Interviewer: A tryptophan in a loop near the C terminus marks our site on the target, a DUF4065 domain-containing protein from Capnocytophaga.

The target sequence is MSYNVNQVANWLIEKANNADNGDSITNLKLQKLLYYMQGYYLAVFGKPLFEEDIEAWQYGPVVPKSYDKFSTYGKGVLMPTSEGVASFKEEEEELLNEVFEVYNDYSAVGLMHKTHNEPTWKETPIGKGNVISKEKMSKYFATKIDWNA

The starting antibody Fv is VH: DVQLQESGPSLVKPSQTLSLTCSVTGDSVDSNIISWIRKFPGNRLEYMGFVAYNGVPNYNPSLKSRISITRDTSKNQYYLDLNSVTTEDTATYYCANFIGRYWGQGTLVTVSA VL: DIVLTQSPATLSVTPGNSVSLSCRASQSVKKLVHWYQQKSHESPRLLIKYASTSLSGIPSRFSGSGSGTDFTLSINSVETEDFGMYFCQQGVLFPRTFGGGTKLEIK

Predicted starting complex, target first:
């Protein structure tokens, strides 16, 4: 079973807004965090966290439906929508909490630069409609579960 | 509730391969990720690794060259192989679910000539 | 690797008194610390996740606190069944590591 991407986004926005550290969560940062959440979830659980595709845009990976949802904020700090917060199974939430703690420490621009050096984004043509395959994400993030590598 | 049980030999000779099985039974067994953990004499715990739902393993770097963790989904069994063992691998071996809520009883494996 | 240092190594307490067990990380682990109890001849038992979140069925006398590098497990009014080893653990995605343990024993 996969989750509603907007409810996953709301979960991230709430965590970021309540975090003691890290930059404010903007639409740019949200899209990068969604990409990392999906990648690690695919690698560990072998299924997608959400079904929506992630595309390779100029400033890094983007979930277009989620990006459009929050576009009225411009570059501003996001607030959760009325769609509610995803409720994860305990083992899923443990993984997603760790991913959040690691990647929330980066700025939006920092995450953009980091994604530009990853084969998932690099090996996908830049532009709307150009999907970063779930298979490519799963393969790449399986090599990244060891954070020291 | 999920129940885990380790099985395998209690004595292994140096340079041989230590092979253990974790059998998983009970409610909600279908989606478990099973980890292997060992406790040395002196009460030190070491996380050894796990295998993802898609069969991709994640190993403690200190064991990476010697360890293999696999699964048989049709039997709900998880396997640990540790190659080229020495007396320093003497420990109680546990399997546990990913979050550490359910643990097996543990099995003591002694590595001795 | 992130090293967790638990202190003291052994803590002697009279039942009914309260104790605090320390776990220190070599670098920040945010709130990603979990506490286990292990009694003689038993498997580890998960008590606390994310520094302070108690699992269902864990007696209320157990509580956890801390963030960053310094974490504490508190046991209010220790009972005789509480004696044993206590371990802290960090991480899910990093090489997970355990502290060296604190032995809680009867005074």
């Amino acid at each position: 079973m996969s989750y509603n991407v907007n409810q996953v986004a709301n979960w991230l926005i709430e965590k970021a807004n309540n975090a003691d550290n890290g930059d404010s969560i903007t639409n740019l940062k949200l899209q990068k965090l969604l990409y990392y959440m999906q990648g690690y979830y695919l690698a560990v659980f072998g299924k997608p966290l959400f079904e929506e595709d992630i595309e390779a845009w100029q400033y890094g990976p983007v979930v277009p439906k989620s990006y459009d949802k929050f576009s009225t904020y411009g570059k501003g700090v996001l607030m959760p929508t009325s769609e509610g917060v995803a409720s994860f199974k305990e083992e899923e939430e443990e993984l997603l909490n760790e991913v959040f703690e690691v990647y929330n420490d980066y700025s939006a621009v920092g995450l953009m630069h980091k994604t530009h050096n990853e084969p998932t984004w690099k090996e996908t043509p830049i532009g709307k409609g150009n999907v970063i395959s779930k298979e490519k994400m799963s393969k790449y993030f399986a090599t990244k579960i060891d954070w020291n590598a | 509730d999920v129940q885990l049980q380790e099985s395998g030999p209690s004595l292994v000779k140096p340079s041989q391969t230590l092979s253990l099985t974790c059998s998983v039974t009970g409610d909600s067994v279908d989606s478990n990720i099973i980890s292997w953990i060992r406790k040395f004499p002196g009460n030190r715990l070491e996380y050894m690794g796990f295998v993802a739902y898609n069969g991709v393993p994640n190993y403690n770097p200190s064991l990476k060259s010697r360890i293999s963790i696999t699964r048989d989904t049709s039997k709900n069994q998880y396997y640990l192989d540790l190659n080229s063992v020495t007396t320093e691998d003497t420990a109680t071996y546990y399997c546990a679910n990913f979050i550490g809520r359910y643990w097996g009883q543990g099995t003591l494996v002694t590595v001795s000539a | 690797d992130i090293v967790l240092t638990q202190s003291p190594a052994t803590l002697s307490v009279t039942p009914g008194n309260s104790v605090s067990l320390s776990c220190r990380a070599s670098q920040s682990v945010k709130k990603l610390v979990h506490w286990y109890q292990q009694k003689s001849h038993e498997s580890p038992r998960l008590l606390i996740k994310y520094a302070s979140t108690s699992l269902s069925g864990i007696p209320s006398r157990f509580s956890g606190s801390g963030s960053g590098t310094d974490f504490t497990l508190s046991i209010n009014s220790v009972e005789t069944e509480d004696f044993g080893m206590y371990f802290c653990q960090q991480g899910v995605l990093f090489p997970r590591t355990f502290g060296g343990g604190t032995k809680l024993e009867i005074k």

How do they meet?

Designer: Every structure and outcome here is computed by a predictive model, not measured. Numbering runs sequentially along each chain; binder residues carry VH or VL, and unprefixed residues are the target's. That tryptophan, W147, touches VL L93. The VH loops cover V44 and F45, while VH R101, VL K49 and VL K30 form salt bridges with E90, E94 and D105, respectively.

Interviewer: What happens with VH Y53L plus VL Y50F/V92D/L93R?

Designer: Predicted binding is far weaker. Originally, VL V92 and VL L93 in CDR-L3 lie against L95 and W147, respectively, and the VL Y50 side chain hydrogen-bonds to the E94 backbone. The mutant cannot be placed reliably, so I can only suspect the missing hydroxyl or the new charges beside hydrophobic surface.

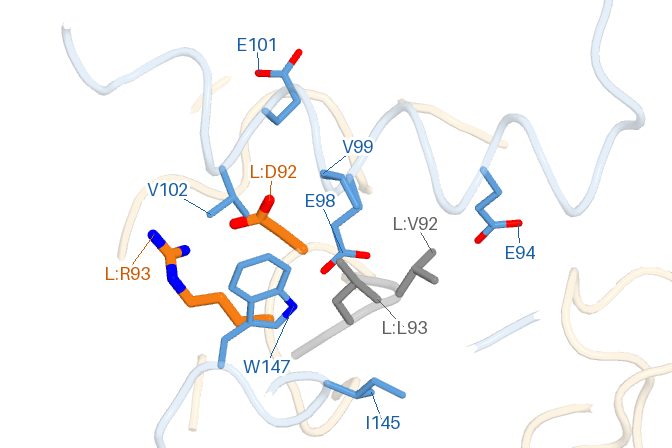
VL V92D/L93R is overlaid on the earlier pose near E98, V99 and W147, with old side chains gray, new ones orange and target residues blue. Only one of the repeated predictions is pictured each time, with dashes for its possible hydrogen bonds; some don't hold up in repeat predictions, and the text doesn't count them.

Interviewer: And VH S31N/F98K/R101Y with VL L93V?

Designer: A large predicted loss, again without a trustworthy pose. CDR-H3 gives up the arginine that pairs with E90, and VL L93, which touches Y40 and W147, is shortened. Either could matter, as could the accompanying swaps.

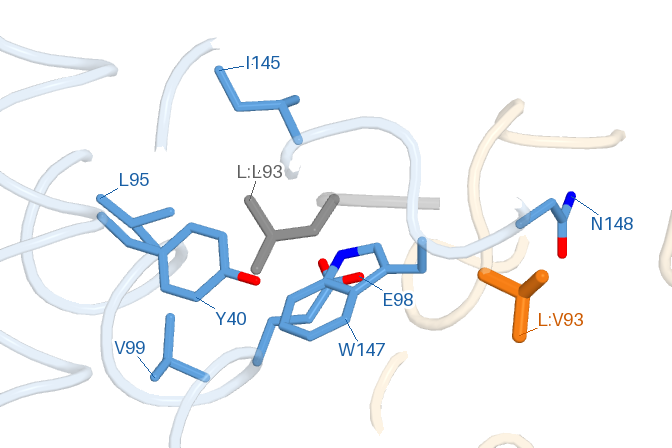
VL L93V is superimposed on the earlier pose beside Y40, E98 and W147.

Interviewer: What about VL P95Q/R96K in CDR-L3?

Designer: Predicted binding is far stronger, making this the current lead. VL P95 only grazes N148, whereas glutamine rests against W147 and hydrogen-bonds to its backbone, which proline's side chain cannot do. VL K96 brushes E98 and W147, where arginine had no stable partner, and VH V56 gains contact with A142 and I145. The new bond is a plausible cause, but neither swap appears alone.

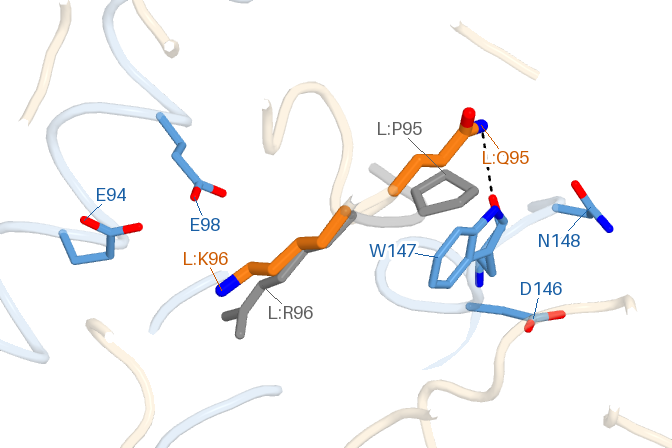
VL P95Q/R96K is shown with E98, W147 and N148.

Interviewer: How does VH Y53F/F98E with VL L32V/K49G compare?

Designer: It is expected to reduce affinity sharply. VH F98 lies against E91 and E94; glutamate there puts negative charge near E91 and E98. Glycine at framework position VL 49 removes the E94 salt bridge, and VL Q95 loses its bond to W147. Poorer charge matching probably contributes.

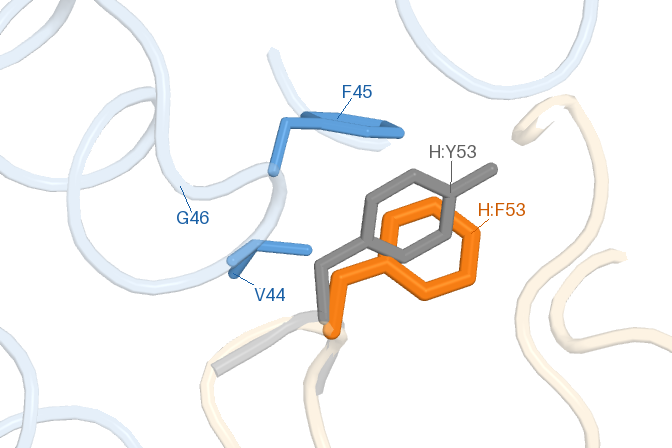
VH Y53F appears beside V44, F45 and G46.

Interviewer: Back in CDR-L3, what does VL F94G/Q95I do?

Designer: Predicted binding is reduced. In the current lead, VL F94 nestles among Y40, V44, L95 and I145. Glycine vacates that hydrophobic patch, though its backbone bonds to E98. Isoleucine at VL 95 still touches W147 but lacks glutamine's hydrogen bond. Both changes could be costly.

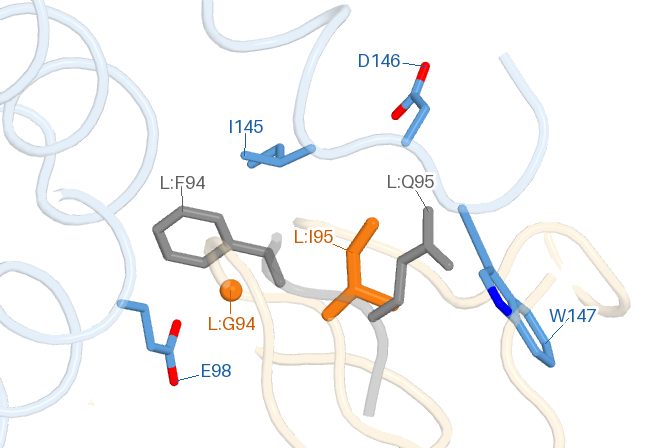
VL F94G/Q95I is shown near E98, I145 and W147, with the old binder overlaid on the new pose.

Interviewer: And VH A52V alone, in CDR-H2?

Designer: Predicted binding is essentially unchanged, so alanine stays. Valine keeps the V44 contact and reaches I145, but VH V56 loses A142 and VH P61 loses N148. These shifts may cancel.

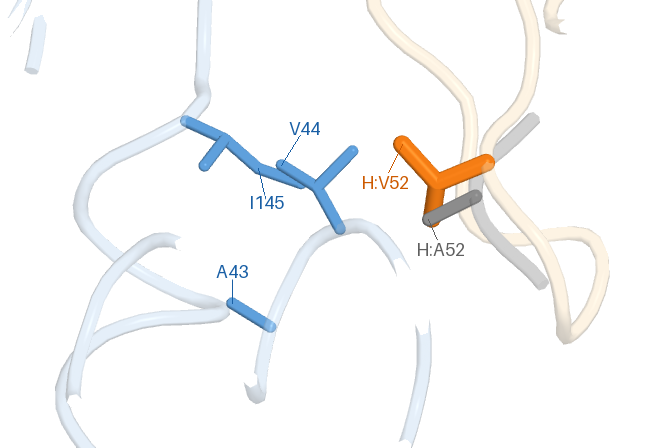
VH A52V is drawn with A43, V44 and I145.

Interviewer: What about VH A52G?

Designer: That is expected to hurt. Without the methyl group, the position scarcely reaches V44, and VH V56 loses A142 and I145. Since valine is tolerated, a small nonpolar side chain seems sufficient to seat this loop.

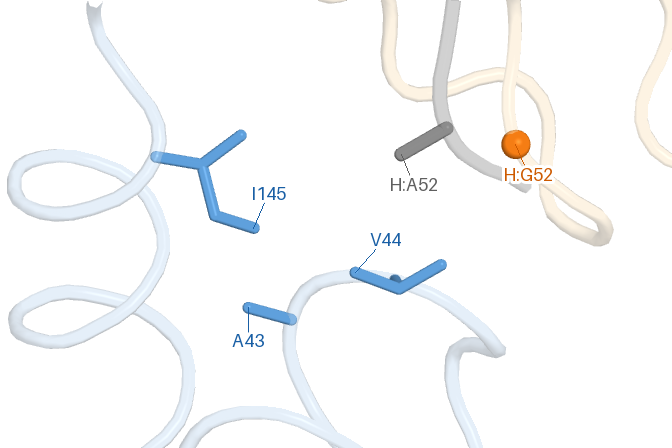
VH A52G is drawn with A43, V44 and I145.

Interviewer: How does VH I99V with VL F94Y fare?

Designer: Predicted binding is weaker. The shorter CDR-H3 residue loses E90. Tyrosine at VL 94 retains only I145 from phenylalanine's patch, and the VL Q95 bond to W147 disappears. A hydroxyl may suit that greasy spot poorly, although the VH swap could share the blame.

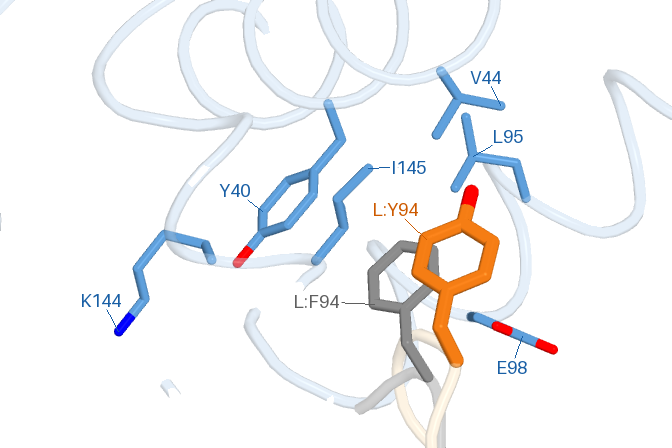
VL F94Y appears with Y40, V44, L95 and I145.

Interviewer: Consider VH D30F/I33F with VL L32F/K96R.

Designer: The combination is a predicted loss. Phenylalanine at VH 30 drops a faint K89 contact, while at VH 33 it still meets V44. In CDR-L1, VL F32 keeps E101 but loses E98. The restored VL R96 forms a salt bridge with E98, yet contacts with E90, N97 and D105 vanish elsewhere. An added salt bridge evidently guarantees little.

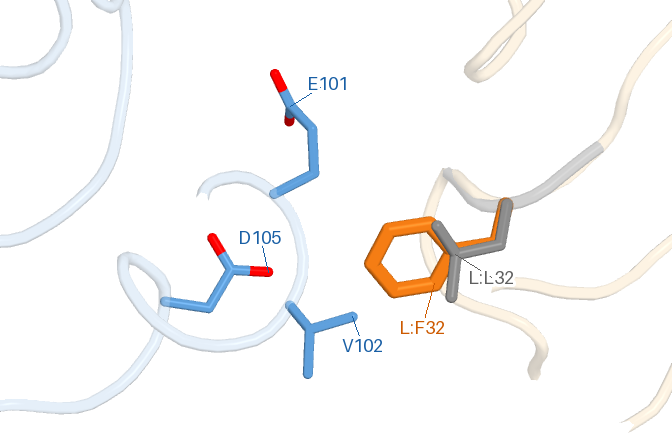
VL L32F is shown near E101, V102 and D105, with the old binder placed on the new pose.

Interviewer: And VL L32W/K96F?

Designer: This pair is expected to reduce affinity. Tryptophan trades leucine's E98 contact for V102, and VL F96 merely skims W147. Across the interface, VH A52 loses V44 and VH V56 loses I145 as other contacts form, suggesting that the bulk shifts the fit.

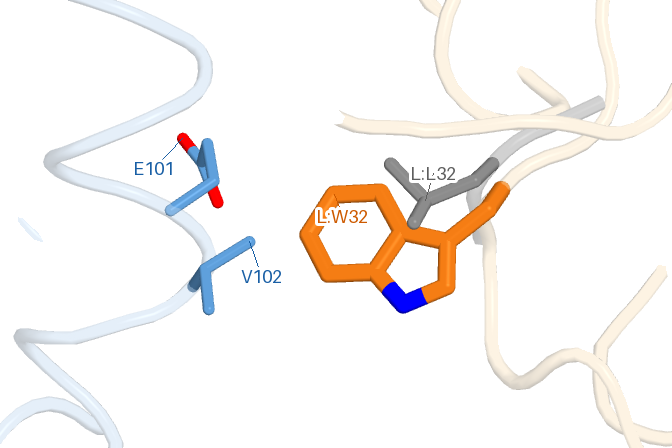
VL L32W is shown beside E101 and V102, with the old binder superimposed on the new pose.

Interviewer: What comes of VL K30Y/V92N?

Designer: Predicted binding stays about level, and the current lead stands. Tyrosine in CDR-L1 gives up the D105 salt bridge but still lies against V102 and D105. VL 92 only brushes V102 either way. That salt bridge appears dispensable here.

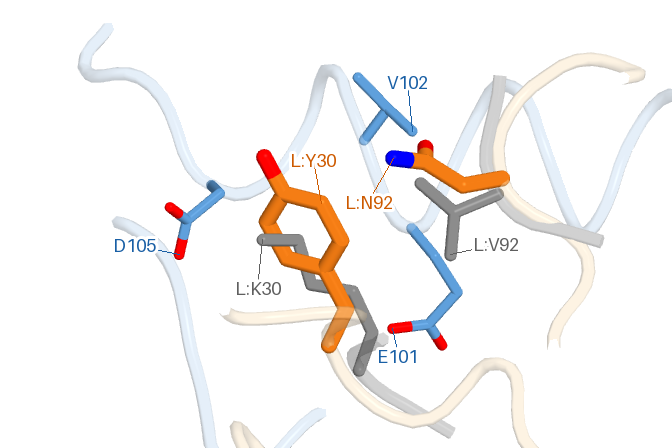
VL K30Y/V92N is pictured with E101, V102 and D105.

Interviewer: What about VH F98Y in CDR-H3?

Designer: A predicted gain, and it becomes the current lead. Phenylalanine leans on E91 and E94; tyrosine hydrogen-bonds to E98 and, through its backbone, to E91. VL K96 also gains a salt bridge with E98. This lone swap earns the credit, probably because its hydroxyl offers the carboxylate a donor.

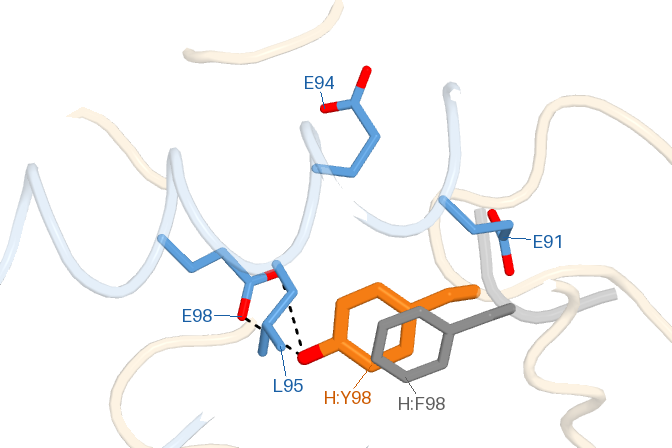
VH F98Y is shown among E91, E94, L95 and E98.

Interviewer: And VH N54V with VL F94I?

Designer: Together they are expected to hurt. Valine in CDR-H2 sits more snugly against G46, but isoleucine holds only I145, abandoning Y40, V44 and L95. The salt bridge from VH K64 to D146 also goes. As with glycine and tyrosine, incomplete coverage of phenylalanine's patch is a likely factor.

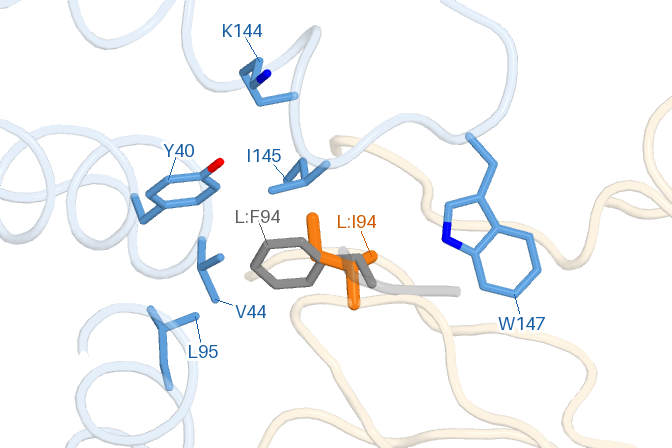
VL F94I appears with Y40, V44, L95 and I145.

Interviewer: How about VH Y53V/I99A with VL H34R/G91S?

Designer: Predicted binding is improved, and this becomes the current lead. In CDR-L1, VL R34 forms a salt bridge with E94, where histidine had no lasting contact. VL S91 turns a glancing E98 contact into a hydrogen bond. VH V53 preserves the backbone bond to V44 and the contact with F45, while VH A99 meets E90 and E91 instead of E94. Better pairing with the acidic helix may explain the result, though no swap is isolated.

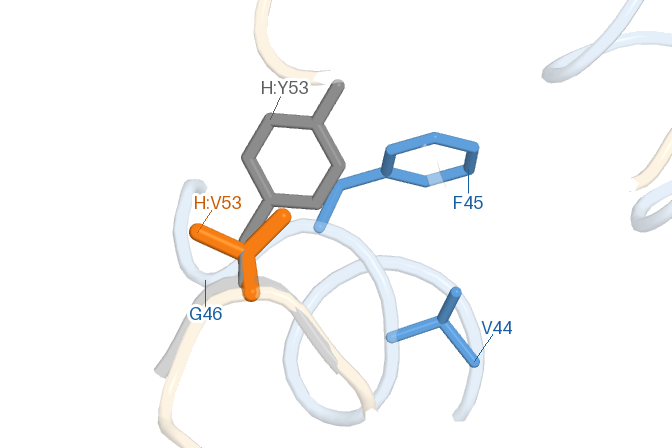
VH Y53V is drawn beside V44, F45 and G46.

Interviewer: What does VH I33K/N54D/Y59F/A99F do?

Designer: Predicted binding is much weaker. Lysine in CDR-H1 brings charge against V44 and F45, and that position's backbone bond to E91 goes. VH F99 touches more of the target than alanine, and VH D54 bonds to S138, but CDR-H2 loses contacts with V44 and I145. Buried charge or crowding could be responsible.

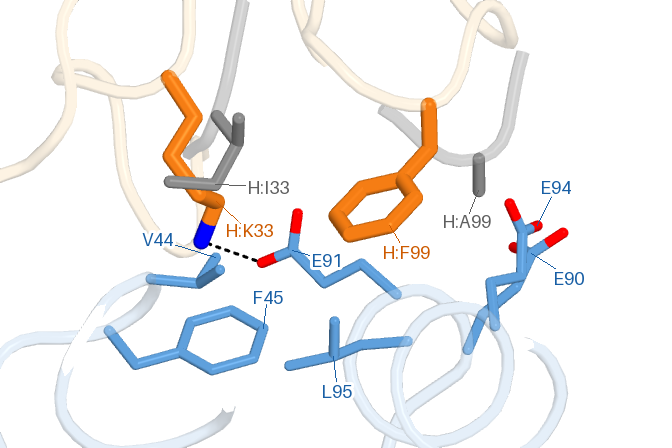
VH I33K/A99F is shown with V44, F45, E91, E94 and L95.

Interviewer: Which design is best overall?

Designer: The one carrying VH Y53V/F98Y/I99A and VL H34R/G91S/P95Q/R96K. Its interface is confidently modelled, and its predicted binding is far stronger than the starting design's.

Its sequence is VH: DVQLQESGPSLVKPSQTLSLTCSVTGDSVDSNIISWIRKFPGNRLEYMGFVAVNGVPNYNPSLKSRISITRDTSKNQYYLDLNSVTTEDTATYYCANYAGRYWGQGTLVTVSA VL: DIVLTQSPATLSVTPGNSVSLSCRASQSVKKLVRWYQQKSHESPRLLIKYASTSLSGIPSRFSGSGSGTDFTLSINSVETEDFGMYFCQQSVLFQKTFGGGTKLEIK

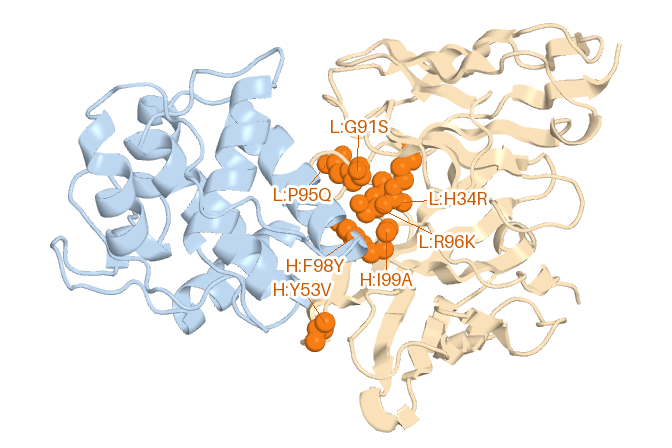
The whole final complex shows the target in pale blue and the binder in pale orange, with side chains that differ from the start as orange spheres.

Interviewer: So what does this target want from a binder?

Designer: Along the acidic helix, the predictions favor positive charges and hydrogen-bond donors: VH R101 and VL K49 for E90, VL R34 for E94, and VH Y98, VL S91 and VL K96 for E98. They also favor phenylalanine at VL 94 against Y40, L95 and I145, glutamine at VL 95 for the W147 backbone, and nonpolar residues at VH 33, 52 and 53 over V44 and F45. Only VH 52 and VH 98 have evidence from single swaps; the rest is inferred from combinations and contacts.

The predictions argue against acidic residues facing the glutamates, charges on the hydrophobic patches, large aromatics at VL 32, and glycine at VH 52 or VL 94.